Substitutions in a nanobody against bacterial thioredoxin

This site on bacterial thioredoxin poses a problem of mixed chemistry. Strands and their flanking helices present greasy side chains among charged ones and polar backbone groups. A nanobody has to cover the nonpolar surface while offering new hydrogen bonds to the polar groups it takes away from water. All structures and outcomes here are computed, and none comes from a measurement.

Target sequence: MKPIELKEATFADQIAKGVTLVDFWAAWCGPCKMQGPILDALAADLGDAVTIGKINVDDEAALAGRFNIRSIPTLAIFKDGQLADISVGLQSKEALRAKIDAILQ

Starting nanobody: QVQLVESGGGLVQPGGSLRLSCAASGRIFFYYMMNWVRQPPGKGLEWVSGIGGDGDYTTYADSVEGRFTIIRDNDKKMVYLQMTSLKTEDTAVYYCAKGVFLLGDRRFDYEGQGTQVTVSS

Structure prediction before any mutation:
Amino acid sequence: MKPIELKEATFADQIAKGVTLVDFWAAWCGPCKMQGPILDALAADLGDAVTIGKINVDDEAALAGRFNIRSIPTLAIFKDGQLADISVGLQSKEALRAKIDAILQ
Amino acid sequence: QVQLVESGGGLVQPGGSLRLSCAASGRIFFYYMMNWVRQPPGKGLEWVSGIGGDGDYTTYADSVEGRFTIIRDNDKKMVYLQMTSLKTEDTAVYYCAKGVFLLGDRRFDYEGQGTQVTVSS
């Protein structure tokens, strides 16, 4: 499953059911470019168990502000519309997998 | 399963300090964002602060930012709220909550009895 672009207008509906992993990023962010392939690999491993969303903080300042995003990348995990966890900085596939597995239990 | 037990409340004068503790049981606890919420007398629950599972993301309600610090120790399965410059408006029962809120729709999984903080002259 490919990552989807999340915007303020569609955000609530997109995270409402299941587990959604959200990547807060920007084009100027070097480590964010490394995060992308990691998320692609994670999505391939997890299939429909997780939805991968991306929020460009330059385009969606209101969303970034709602979650007090102070640095990027920041990875948030939602379960059934609720924020289950949020982590700052580049995250390995193994770290994200462990978090998602814990949340899916 | 996760069980949450709050402690550290008490009576304190305005300007004073307290540190609240939340003890958790359960191996998976440190993967979850943890929160402090409070219930002032005669009012509903109010979110105070949150901390991500790794401890590197913290966030605060505007009313407490700069005065309160949330900390977690995953090895000890503890979450703390260091409160300073306390005001009478901070008087409330404080709960530690596993999980989760949406901005604008604050739902919290709290299970403990809470700990009373009273700020009074």
């Amino acid at each position: 499953m490919k990552p989807i672009e999340l915007k303020e207008a569609t955000f609530a509906d997109q995270i409402a059911k299941g587990v959604t992993l959200v990547d807060f990023w920007a084009a100027w962010c070097g480590p964010c470019k490394m995060q992308g392939p990691i998320l692609d690999a994670l999505a391939a491993d997890l299939g429909d168990a997780v939805t991968i969303g991306k929020i460009n903080v330059d385009d969606e300042a209101a969303l970034a502000g709602r979650f007090n995003i102070r640095s990027i990348p920041t990875l948030a995990i939602f379960k059934d519309g609720q924020l289950a966890d949020i982590s700052v900085g580049l995250q390995s596939k193994e770290a994200l997998r462990a978090k998602i597995d814990a949340i899916l239990q | 399963q996760v069980q949450l037990v709050e402690s550290g409340g008490g009576l304190v004068q305005p300007g004073g300090s307290l540190r609240l503790s939340c003890a958790a049981s359960g191996r998976i606890f440190f993967y979850y964002m943890m929160n402090w919420v409070r219930q002032p007398p005669g009012k509903g629950l109010e979110w105070v602060s949150g901390i991500g599972g790794d401890g590197d993301y913290t966030t605060y309600a505007d009313s407490v930012e700069g005065r309160f610090t949330i900390i977690r120790d995953n090895d000890k399965k503890m979450v703390y709220l260091q409160m300073t410059s306390l005001k009478t408006e901070d008087t409330a029962v404080y709960y530690c909550a596993k999980g989760v809120f949406l901005l604008g729709d604050r739902r919290f999984d709290y299970e403990g009895q809470g700990t009373q903080v009273t700020v009074s002259s």

Numbering is sequential along each chain and follows no antibody convention. In the starting model, binder Met33 and Gly53 use their backbones to hydrogen-bond with target strand residues Ala84 and Asp85. Binder Tyr31 lies against a helix, Tyr57 against the strand, and Asp54 forms a salt bridge with target Lys99. This design is the first lead.

The first variant modifies the binder through isoleucine 28 to threonine, and its predicted affinity rises. Isoleucine rests against target Ala102, whereas the smaller, more polar threonine only grazes Ala102 and Gln105. Elsewhere, binder Thr59 gains a hydrogen bond to target Asn68 and binder Leu103 meets target Ala12 and Ile15, while binder Val100 loses its packing against target Leu83. The benefit may come from this wider resettling. The variant becomes the current lead.

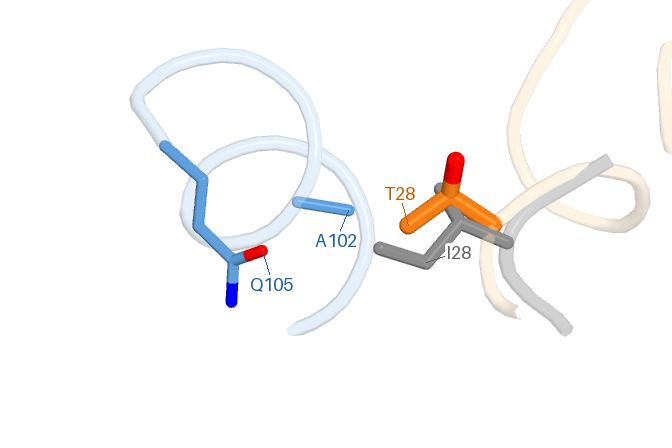
Isoleucine 28 to threonine, with the old side chain in gray, the new one in orange, and target Ala102 and Gln105 in blue. Each close-up shows one of several predicted models, with close polar atoms joined by dashes; a bond that most other predictions lack is treated as absent in the text.

With aspartate 56 to asparagine, phenylalanine 101 to tryptophan and leucine 102 to proline in place, the binder is predicted to outbind the current lead by a wide margin. Aspartate only brushes target Val88, but asparagine lies against it and hydrogen-bonds to its backbone and to target Ser87. Tryptophan keeps the contact with target Gly81 and Gln82 and adds a hydrogen bond to the Asp80 backbone. Proline, like leucine, touches target Phe67 and Leu83, and its backbone accepts a hydrogen bond from target Arg66. Binder Tyr32 also gains a bond to the target Ala102 backbone. No single substitution can be credited, and all three carry forward.

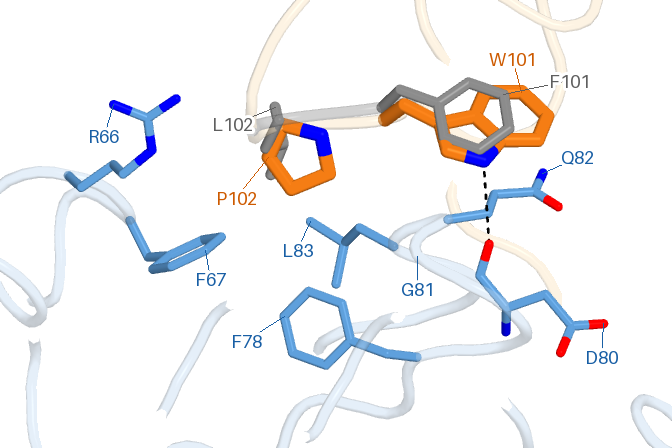
Leucine 102 to proline and phenylalanine 101 to tryptophan, with target Arg66, Phe67, Phe78 and Asp80 through Leu83.

Binding is next examined for tyrosine 31 to asparagine, and the result is a large predicted loss. The tyrosine spreads across target Ala98, Lys99 and Ala102, while the variant cannot be placed reliably on the target. A short amide probably cannot replace a broad ring over alanine methyl groups and the hydrocarbon stem of a lysine.

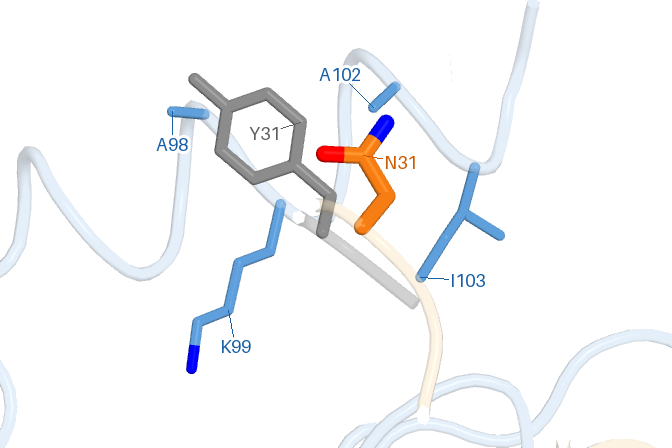
Tyrosine 31 to asparagine, laid onto the earlier pose, with target Ala98, Lys99, Ala102 and Ile103.

The binder is modified through glycine 53 to lysine, tyrosine 57 to phenylalanine and tryptophan 101 to tyrosine, and its computed affinity falls steeply. In the current lead, these positions hydrogen-bond to target Asp85, the Phe67 backbone and the Asp80 backbone, respectively. The variant has no dependable binding geometry. Added bulk at 53, the missing hydroxyl at 57 and the smaller ring at 101 could each contribute.

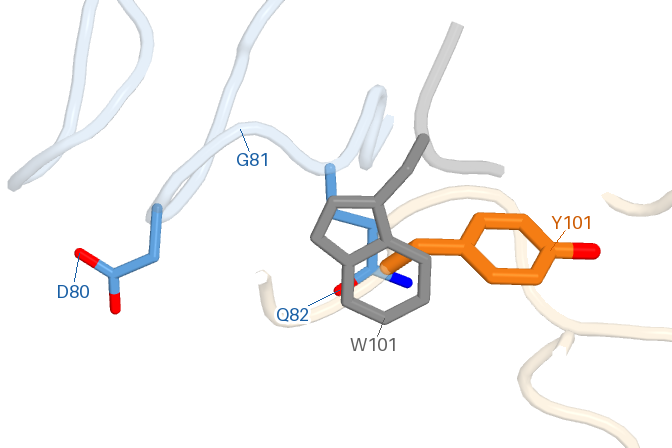
Tryptophan 101 to tyrosine, laid onto the earlier pose, with target Asp80, Gly81 and Gln82.

With proline 102 to glutamate in place, the binder is expected to underperform the current lead. Locally the glutamate looks attractive: it touches target Phe11, Ile15, Phe67 and Phe78, forms a salt bridge with Arg66, and pairs its backbone with that of Gly81. However, binder Tyr32 loses its hold on target Ala102 and Ile103, and binder Trp101 loses its bond to target Asp80. These losses, perhaps with a more flexible loop, seem to outweigh the new contacts.

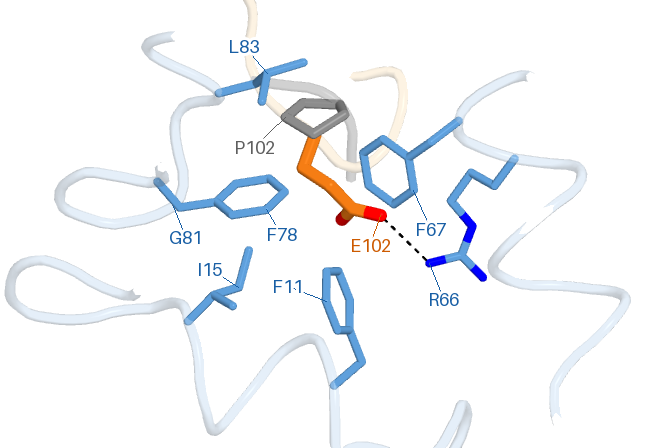
Proline 102 to glutamate, with target Phe11, Ile15, Arg66, Phe67, Phe78, Gly81 and Leu83.

For tyrosine 57 to leucine, the modelled result is a large loss in binding. Tyrosine covers target Ile86 and Val88 while hydrogen-bonding to the Phe67 backbone, and the variant finds no convincing placement. Leucine is greasy but has neither a flat ring nor a hydroxyl, which suggests that hydrophobicity alone is insufficient here.

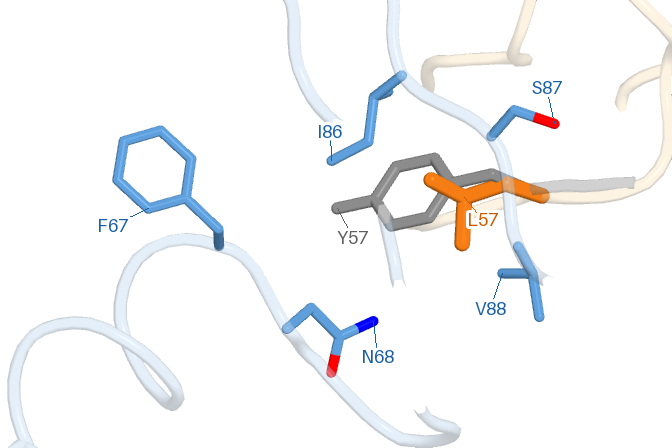
Tyrosine 57 to leucine, laid onto the earlier pose, with target Phe67, Asn68 and Ile86 through Val88.

The next modification is glycine 99 to tyrosine, and predicted affinity falls. Glycine only skims target Gln82 and Leu83, whereas tyrosine presses against Gln82 and Ala84. Meanwhile binder Tyr32 comes off target Ile103, and binder Trp101 loses its bond to target Asp80. Making room for the ring apparently disturbs other parts of the interface.

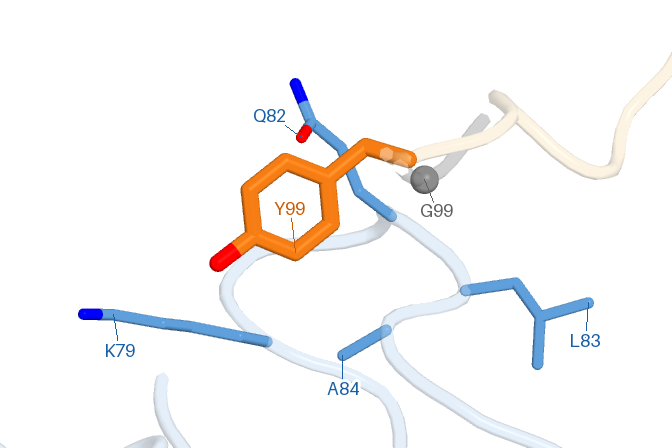
Glycine 99 to tyrosine, with target Lys79, Gln82, Leu83 and Ala84.

With glycine 53 to arginine in place, the binder is predicted to fall far short of the current lead. The backbone hydrogen bond to target Asp85 survives, and arginine adds packing against that residue. Yet binder Thr28 loses contact with target Ala102, and binder Tyr31 with target Ala98 and Lys99. The long side chain may lever the binder away from that helix.

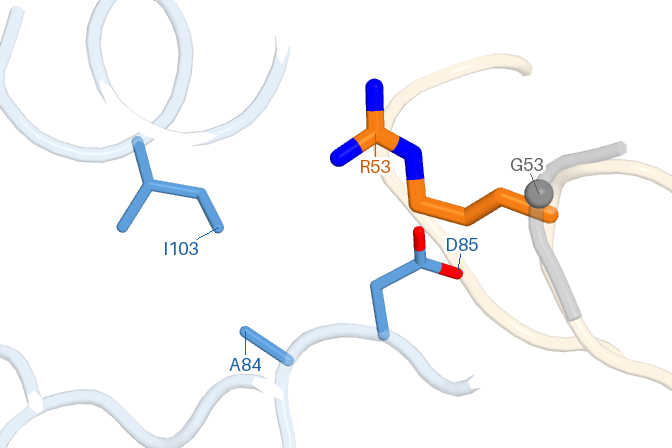
Glycine 53 to arginine, with target Ala84, Asp85 and Ile103.

Binding is examined for asparagine 56 to glutamate, and the computed result is a loss. Asparagine hydrogen-bonds to target Ser87 and the Val88 backbone, but glutamate makes no lasting contact. Binder Asp54 also loses target Ser87 and Lys99, and binder Tyr32 loses its bond to target Ala102. The original aspartate likewise made little contact, so the position may prefer a neutral amide, which can donate hydrogen bonds and puts no second negative charge near binder Asp54.

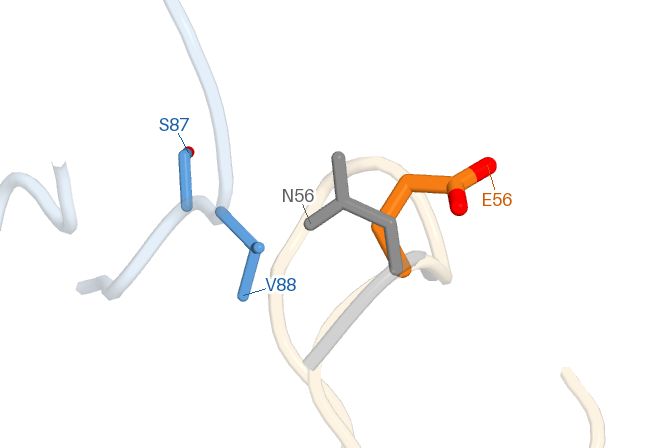
Asparagine 56 to glutamate, with target Ser87 and Val88.

The binder is altered through glycine 53 to histidine, and its expected affinity drops sharply. Glycine brings the binder backbone within hydrogen-bonding reach of target Asp85, whereas histidine yields no trustworthy complex. As with arginine, the likely difficulty is fitting a side chain where the two proteins approach so closely.

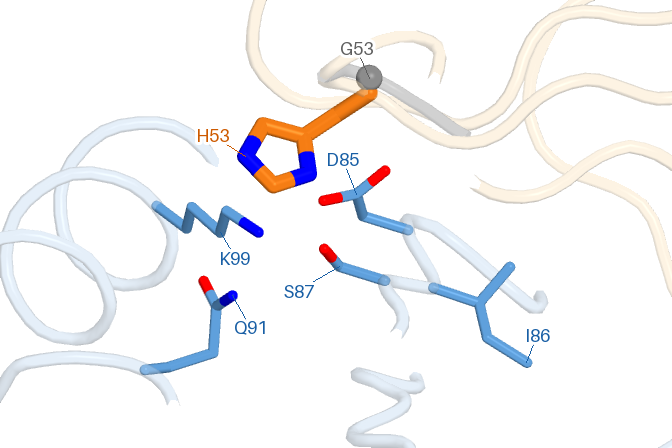
Glycine 53 to histidine, laid onto the earlier pose, with target Asp85, Ile86, Ser87, Gln91 and Lys99.

With tryptophan 101 to serine in place, the binder is modelled to bind more weakly than the current lead. Tryptophan lies over target Gly81 and Gln82 and bonds to the Asp80 backbone, while serine keeps no consistent contact. Binder Leu103 also leaves target Phe11 and Ile15, so the large ring may help seat the rest of its loop.

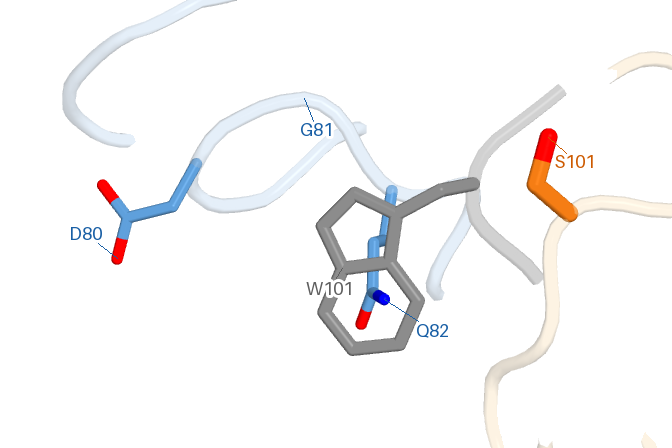
Tryptophan 101 to serine, with target Asp80, Gly81 and Gln82.

For glycine 52 to serine, the predicted result is a large loss in binding. Glycine makes only glancing contact with target Asp85 and Ile86, yet the variant has no reliable position on the target. The contacts do not explain this. Tight space or a backbone shape that requires glycine are both possible.

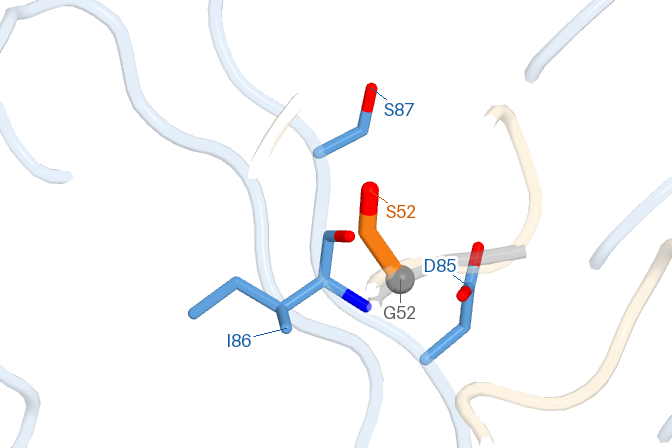
Glycine 52 to serine, laid onto the earlier pose, with target Asp85, Ile86 and Ser87.

The binder is modified through threonine 28 to isoleucine, glycine 53 to asparagine and threonine 59 to arginine, and its computed affinity falls a long way. In the current lead, these positions respectively touch target Ala102 and hydrogen-bond to target Asp85 and Asn68. How the variant sits is uncertain. Earlier single substitutions make position 53 a suspect, but the three effects cannot be separated.

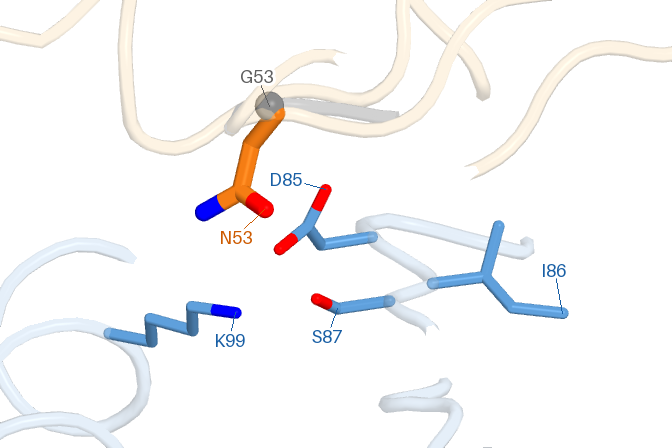
Glycine 53 to asparagine, laid onto the earlier pose, with target Asp85, Ile86, Ser87 and Lys99.

With tyrosine 57 to asparagine in place, the binder is expected to bind far more weakly than the current lead. No well-defined complex emerges. Asparagine can donate a hydrogen bond, but is probably too short to reach the target Phe67 backbone while covering Ile86 and Val88. Together with the leucine variant, this suggests a need for both a broad nonpolar face and a polar tip.

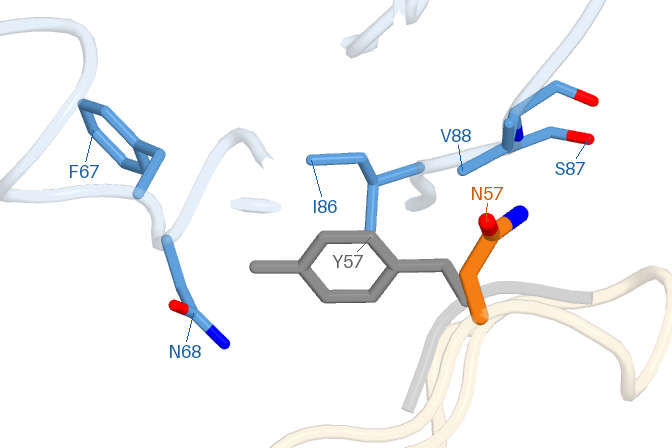
Tyrosine 57 to asparagine, laid onto the earlier pose, with target Phe67, Asn68 and Ile86 through Val88.

Binding is examined for tyrosine 32 to phenylalanine, and the result is a predicted gain. Tyrosine hydrogen-bonds to the target Ala102 backbone and touches Ile103, while phenylalanine gives up the bond and nestles against both residues. The hydroxyl may cost more in lost hydration or awkward ring placement than its bond repays. This variant becomes the current lead.

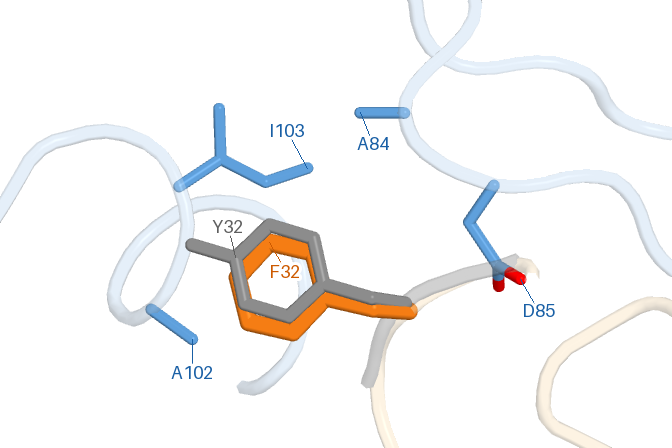
Tyrosine 32 to phenylalanine, with target Ala84, Asp85, Ala102 and Ile103.

The binder is altered through proline 102 to glutamine, and its modelled affinity falls. Proline sits against target Phe67 and Leu83, whereas glutamine only brushes Arg66, Gly81 and Gln82. As with glutamate, a flexible polar side chain seems less suitable than a compact nonpolar ring that restrains the loop.

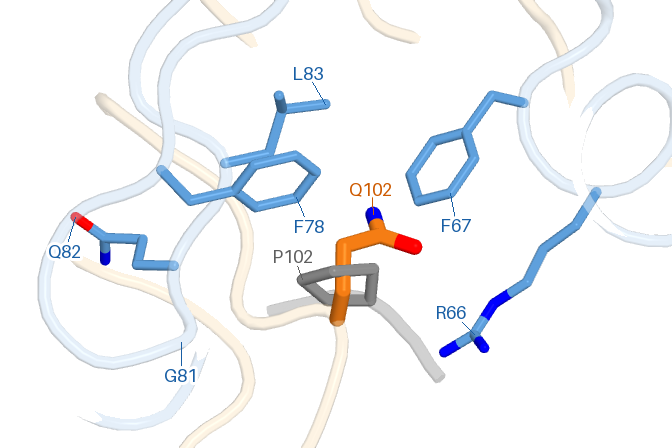
Proline 102 to glutamine, with target Arg66, Phe67, Phe78 and Gly81 through Leu83.

The best design overall carries isoleucine 28 to threonine, tyrosine 32 to phenylalanine, aspartate 56 to asparagine, phenylalanine 101 to tryptophan and leucine 102 to proline. It is predicted to bind far better than the starting nanobody, and its interface is modelled with confidence.

Final sequence: QVQLVESGGGLVQPGGSLRLSCAASGRTFFYFMMNWVRQPPGKGLEWVSGIGGDGNYTTYADSVEGRFTIIRDNDKKMVYLQMTSLKTEDTAVYYCAKGVWPLGDRRFDYEGQGTQVTVSS

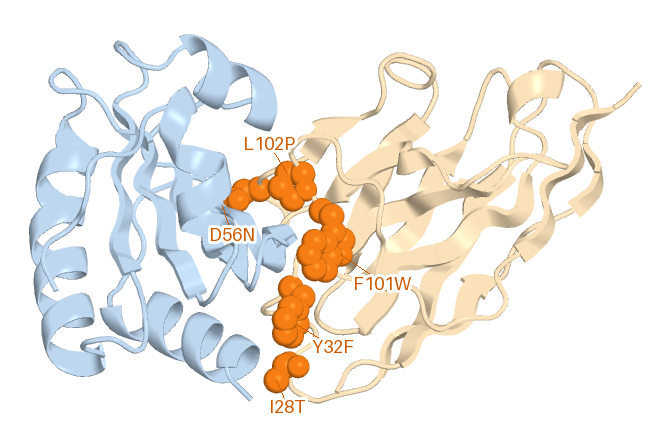
The whole final complex, with the target in pale blue, the binder in pale orange, and side chains that differ from the start as orange spheres.

The predictions favor a binder whose backbone lies close along the target strand, with binder Val100, Met33 and Gly53 hydrogen-bonding to target Leu83, Ala84 and Asp85. Nearby, they favor glycine at binder positions 52 and 53, a neutral amide at 56 for the target Val88 backbone, and tyrosine at 57 to span target Phe67, Ile86 and Val88. Binder Asp54 keeps its salt bridge to target Lys99, though no variant replaces it.

Against the target helix from Ala98 to Ile103, the preferred binder residues are tyrosine at 31, phenylalanine at 32, and threonine over isoleucine at 28. On the other flank, a large aromatic at binder 101 covers target Gly81 and Gln82, proline at 102 meets target Phe67 and Leu83, and binder Leu103 reaches target Phe11, Ala12 and Ile15.

The predictions argue against adding side chains at binder 52 or 53, adding bulk at 99, removing the rings at 31, 57 or 101, and placing glutamate at 56 or long polar residues at 102. They also caution against judging a substitution by its own new contacts, since several such gains come with losses elsewhere and weaker predicted binding.